Designing a minibinder for an RsmD family RNA methyltransferase

The target is an RsmD family RNA methyltransferase from Planctomycetia, possibly one domain of the full protein. The site spans a helical patch, neighbouring strands and an acidic tail.

Target sequence: MAARSSRRRSNSKKANGPSRAARDPNETSGPTTLRIVGGSFRGRKIAYSGDRTVRPMKDRTREALFNLVGPDVKQMHAIDLFGGTGALAIESISRGAPSATIIERHLPSSRIIRQNLKMLDLEGRIQLIVGNAFAFGKKPDAPTDQPWLVFCCPPYRFFQDKRDELVELVENLYQLAPATSQIVVEAEIGFDFQTLPFAEWDCRTYAPALIGIADKPGPEDDA

The starting binder, a helical design of 92 residues: MSYRTVHNKVSSLVKIVEKGKLNSLESIDFGIYRLENYLRRLERLLKKLKKSKKSKKAKKKLRKKIRRMMRRARRAIRRLKRKYEDVKRKEQ

All structures and binding effects described here are computed, and none is measured. Each substitution is made in the binder, on the running best, which at first is the starting design.

1. Does R44→E favour or disfavour binding to the target? It is predicted to disfavour binding strongly. R44, on the binder's second helix, forms a salt bridge with target E200, and with glutamate there the binder cannot be placed reliably. The likely cause is that attraction gives way to repulsion between two acids. The starting design stays.

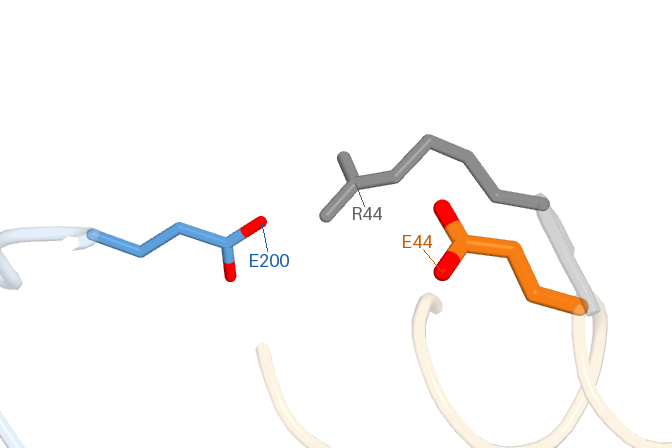
R44→E beside target E200, with the old side chain gray, the new one orange and the target blue. Dashes in these pictures mark polar contacts in a single prediction; a bond that most other predictions lack is treated as absent in the text.

2. Should the L22→K mutant be considered a downgrade from the running best? Yes, a predicted downgrade. L22 sits in a binder loop and rests against target N67 and L68, whereas the lysine mutant finds no dependable binding position. A charged tip probably suits this partly nonpolar spot poorly, and leucine is kept.

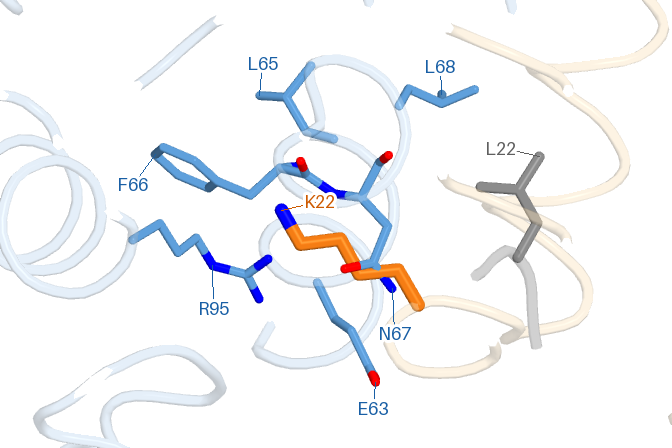
L22→K laid onto the earlier design's pose, with target residues including N67 and L68.

3. Is the effect of Y38→D on affinity enhancing, neutral or detrimental? Roughly neutral, as modelled. Y38, on the second helix, hydrogen-bonds to target D215, while aspartate makes no lasting contact. Binder R34 and R41 also lose their packing against target I213 and E200, respectively. These contacts appear dispensable here, but the substitution is not carried forward.

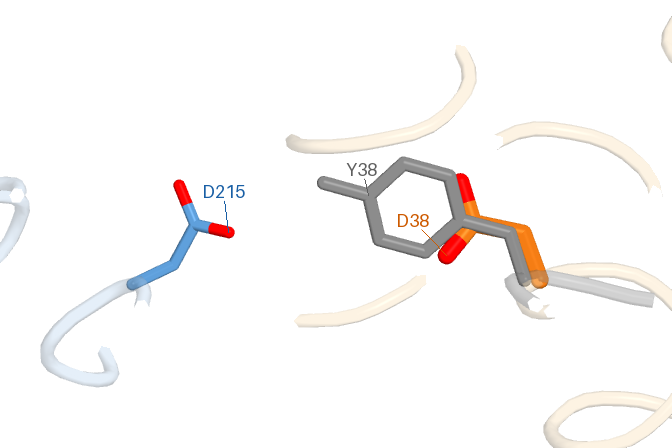
Y38→D with target D215.

4. Is the N8→Q mutant predicted to be the better binder? Yes, predicted better. N8, on the first helix, has no persistent contact with the target. Glutamine, one methylene longer, just reaches target T180, and binder K9 gains a hydrogen bond to that residue's backbone. The benefit may come largely through this neighbour. The mutant becomes the running best.

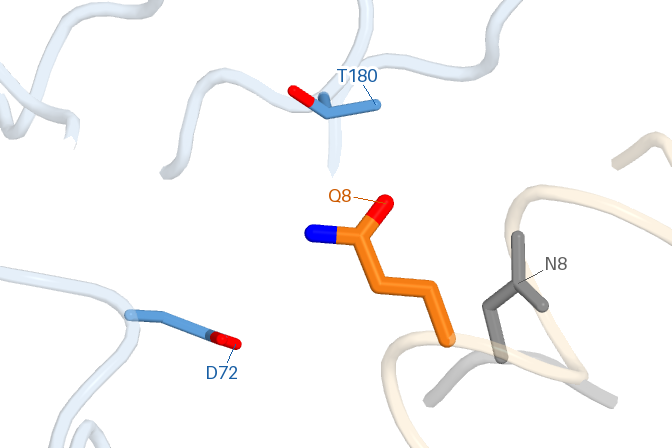
N8→Q with target D72 and T180.

5. Does Y33→V help or harm binding? It is predicted to help greatly. Y33, on the second helix, lies across target D202, C203 and R204 and hydrogen-bonds to the C203 backbone. Valine keeps only the R204 contact, and binder D29 now also presses against that arginine. A compact side chain may let the helix settle better against the strand, despite touching less of it. V33 joins Q8 in the running best.

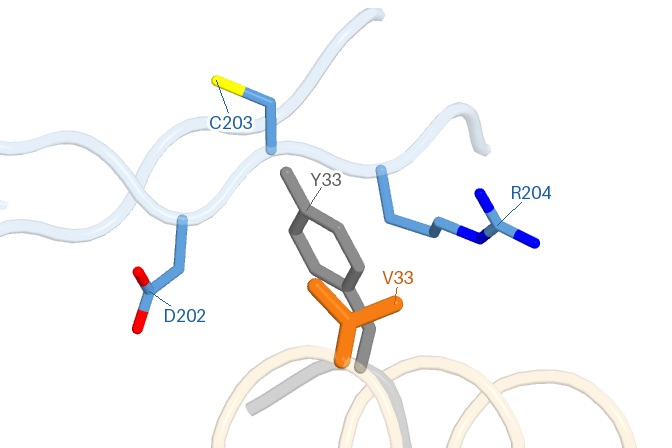
Y33→V with target D202, C203 and R204.

6. Is binding favoured or disfavoured by R4→N? Neither, in the prediction. R4, early in the first helix, only grazes target D221, and asparagine does the same. The positive charge seems to contribute little, even beside an acidic tail. The running best is unchanged.

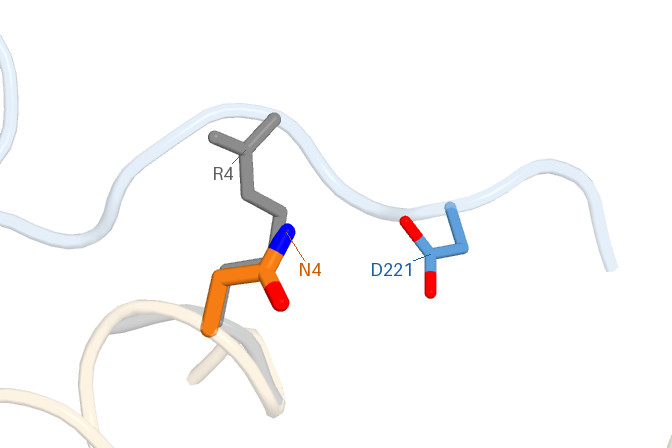
R4→N with target D221.

7. Is L13→I a downgrade from the running best? Yes, it is computed to be one. Both side chains brush target L68 from the first helix. Binder F30 gains a backbone hydrogen bond to target Y206, but binder K9 loses its packing against target T180. Branching nearer the backbone may shift the helix unfavourably. L13 stays.

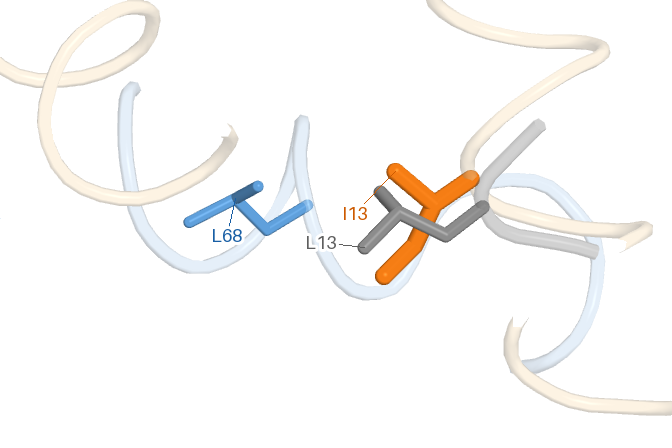
L13→I with target L68.

8. How should T5→D be classed for affinity: enhancing, neutral or detrimental? Detrimental, by prediction. Like threonine, aspartate on the first helix touches target P217 and hydrogen-bonds to the backbone of target G218. Further along, binder K9 gains a salt bridge to target D215, but both Q8 and K9 stop packing against target T180. That loss, or an added negative charge near the acidic tail, could be responsible. T5 is retained.

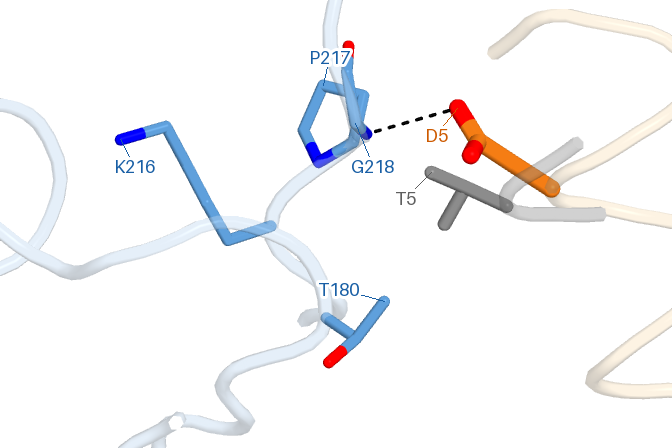
T5→D with target T180, K216, P217 and G218.

9. Is the S24→I mutant expected to bind better than the running best? Yes, it is predicted better. The loop serine hardly reaches target A64, whereas isoleucine nestles against target R60, E63 and A64. Salt bridges also appear from binder K9 to target D215 and from binder E91 to target R60. The larger nonpolar group plausibly covers the alanine and the carbon stems of its charged neighbours. I24 is carried forward with Q8 and V33.

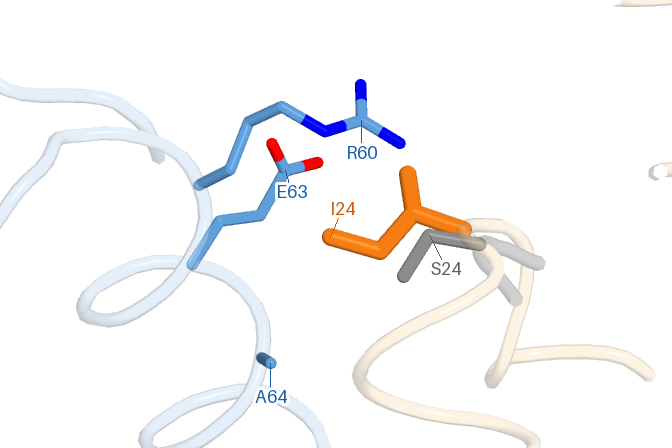
S24→I with target R60, E63 and A64.

10. Put plainly, does I24→T help or harm? It harms predicted binding severely. Isoleucine's contacts with target R60, E63 and A64 shrink to a faint touch on E63. The salt bridges from binder K9 and E91 go, as does a backbone hydrogen bond from binder Y3 to target D221. Threonine is also branched, so nonpolar bulk is probably what matters. I24 stays.

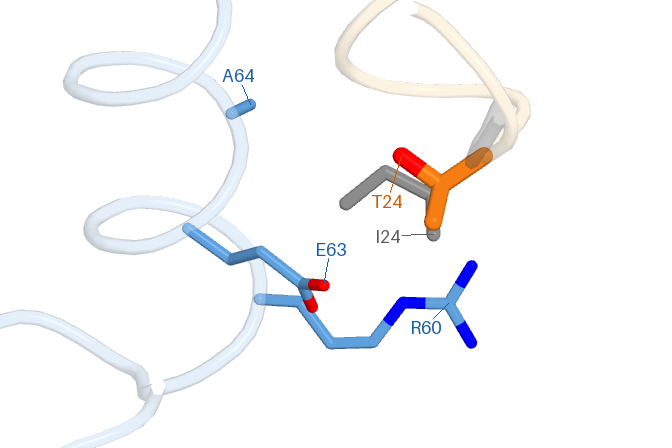
I24→T with target R60, E63 and A64.

11. Does R34→Y favour or disfavour binding? As modelled, it disfavours binding heavily. R34, on the second helix, forms salt bridges with target D202 and D215 and lies against D202 and I213. The tyrosine mutant has no trustworthy placement, presumably because a neutral ring cannot replace a positive charge shared between two acids. Arginine is kept.

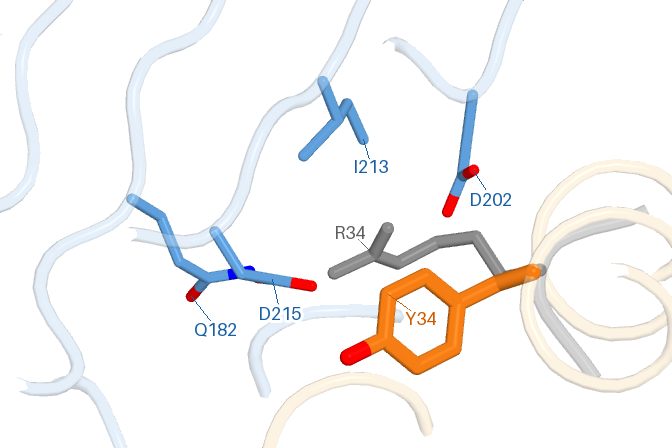
R34→Y laid onto the earlier design's pose, with target Q182, D202, I213 and D215.

12. Should R4→H count as a downgrade? Yes, a large predicted downgrade. Histidine skims target D221 just as arginine does. Elsewhere, binder M1, K9 and I16 lose packing against target P217, T180 and G70, respectively. Lost charge is an unlikely cause, since asparagine is tolerated in an earlier design, and the local contacts do not explain so large a drop. R4 remains.

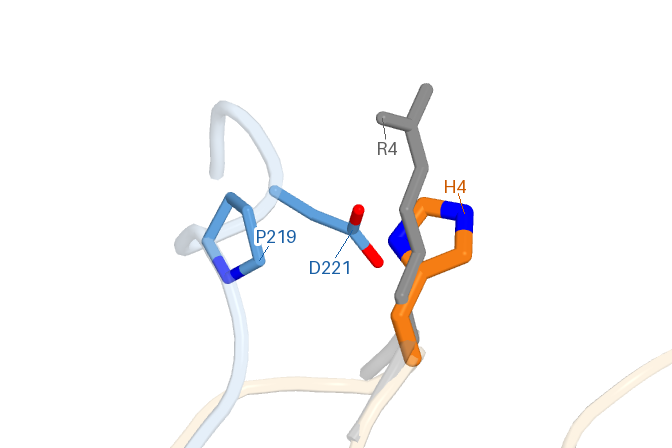
R4→H with target P219 and D221.

13. Is Y38→K enhancing, neutral or detrimental for affinity? Strongly detrimental, in the prediction. Tyrosine hydrogen-bonds to target D215, while the lysine mutant's position on the target is uncertain. Aspartate gives up that bond at no clear cost in the starting design, so its loss alone is a poor explanation. Lysine may instead crowd positive charge beside binder R34 and R41. Y38 stays.

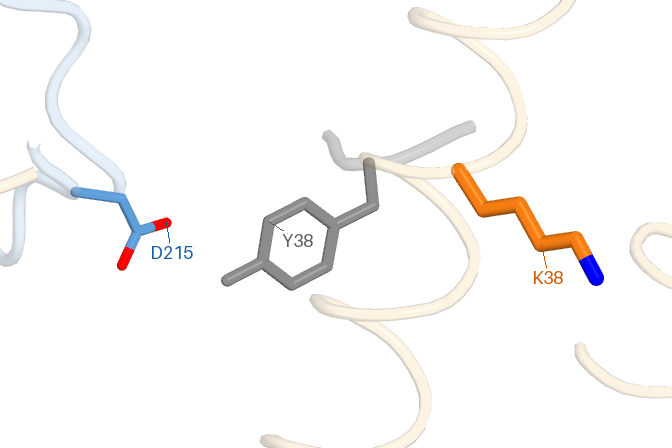
Y38→K laid onto the earlier design's pose, with target D215.

14. Is the L22→I mutant predicted to be the better binder? No, predicted far worse. Leucine fits against target N67 and L68, but isoleucine only glances off L68. Binder Y3, I16 and E91 also lose contacts with target D221, G70 and R60, respectively. With lysine also faring worse, this loop position seems to need leucine's shape as well as its nonpolar character. L22 is retained.

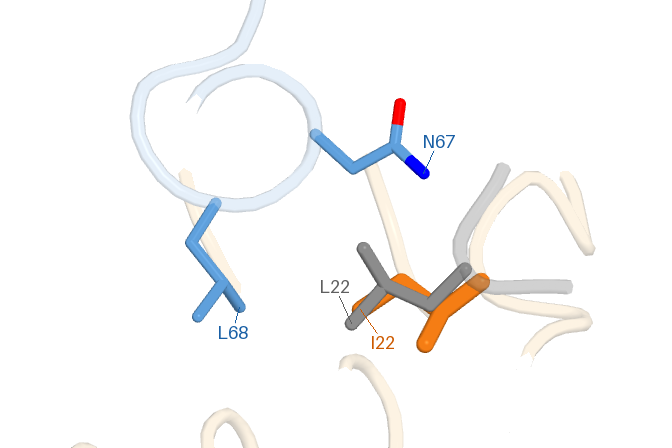
L22→I with target N67 and L68.

15. Does G31→K help binding or harm it? It is expected to harm it greatly. G31, on the second helix, makes marginal contact with target L68, and with lysine no convincing arrangement of the complex emerges. Glycine probably allows a close approach that a long, charged side chain obstructs. The running best keeps G31.

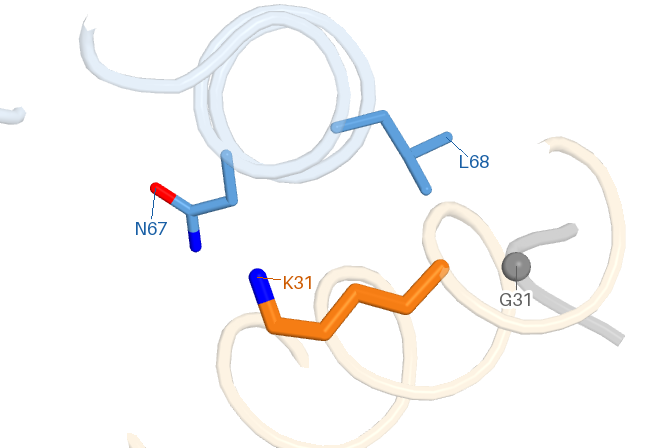
G31→K laid onto the earlier design's pose, with target N67 and L68.

16. Is R34→Q favourable or unfavourable for binding? Very unfavourable, as computed. Arginine pairs with target D202 and D215 and leans on target I213, whereas the glutamine mutant cannot be positioned with confidence. Glutamine can hydrogen-bond but, like tyrosine, is uncharged, which again suggests that the salt bridges matter. R34 stays.

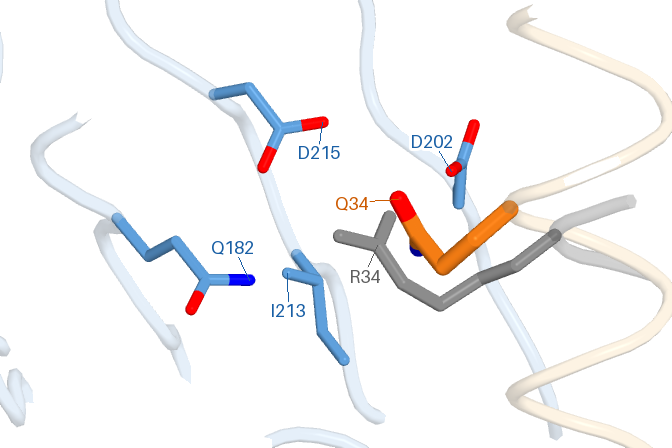
R34→Q laid onto the earlier design's pose, with target Q182, D202, I213 and D215.

17. Is the L25→N mutant a step down from the running best? No, it is predicted to be essentially a lateral move. At the start of the second helix, either residue scarcely meets target R60, suggesting a peripheral position. Binder Y3 loses its backbone hydrogen bond to target D221, and binder K9 its salt bridge to target D215, without evident cost. The substitution is not adopted.

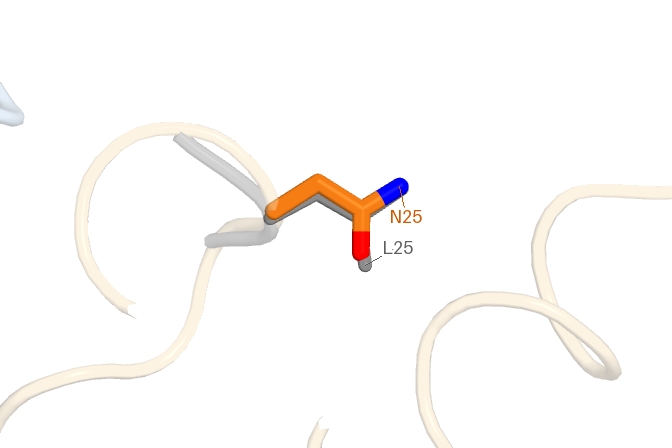
L25→N, with no target residue close enough to be drawn.

18. Would R4→K be classed as enhancing, neutral or detrimental? Neutral for predicted affinity. Lysine keeps the positive charge and sits more snugly against target D221 than arginine does, but the closer contact brings no clear benefit. The running best stands.

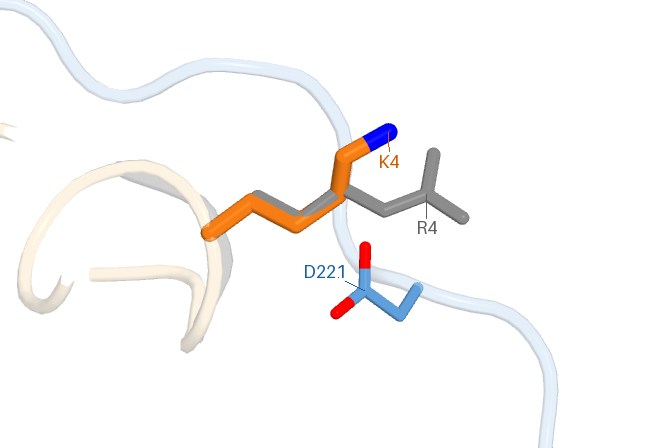
R4→K with target D221.

The best design overall is mutant 9, which carries N8→Q + S24→I + Y33→V. It is predicted to bind far better than the start, and its interface is modelled with confidence.

Final sequence: MSYRTVHQKVSSLVKIVEKGKLNILESIDFGIVRLENYLRRLERLLKKLKKSKKSKKAKKKLRKKIRRMMRRARRAIRRLKRKYEDVKRKEQ

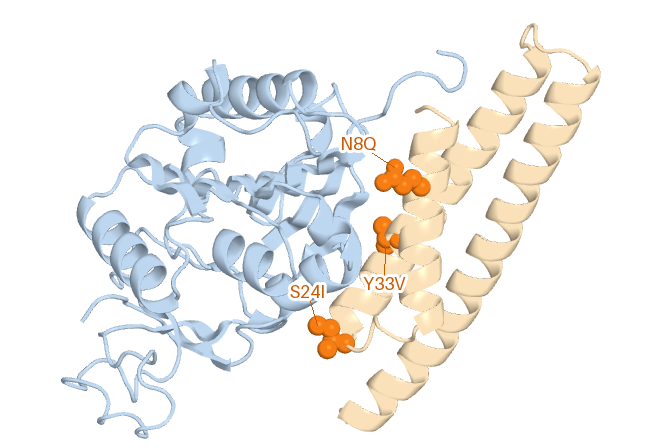
The final complex, with the target pale blue, the binder pale orange and the side chains from N8→Q + S24→I + Y33→V as orange spheres.

What does this target want from a binder? The predictions favour a second helix that presents arginines to the target's acids: binder R34 to D202 and D215, and binder R44 to E200. Binder R41 joins this network, binder E26 and D29 pair with target R60 and R204, and binder F30 lies among target L65, L68, Y206, I211 and I213, though none of these is tested by substitution. At the target's helical patch, the predictions favour well-fitted nonpolar side chains, with leucine at binder position 22 and isoleucine at 24. They also prefer valine to tyrosine at 33, and a first helix with T5, Q8 and L13 that holds K9 against target T180.

In the binder, they disfavour an acid at 5 or 44, a neutral replacement at 34, lysine at 22, 31 or 38, a small polar residue at 24, and even the conservative change to isoleucine at 13 or 22. Position 25 accepts asparagine, and position 4 accepts asparagine or lysine, but histidine there is predicted to weaken binding sharply.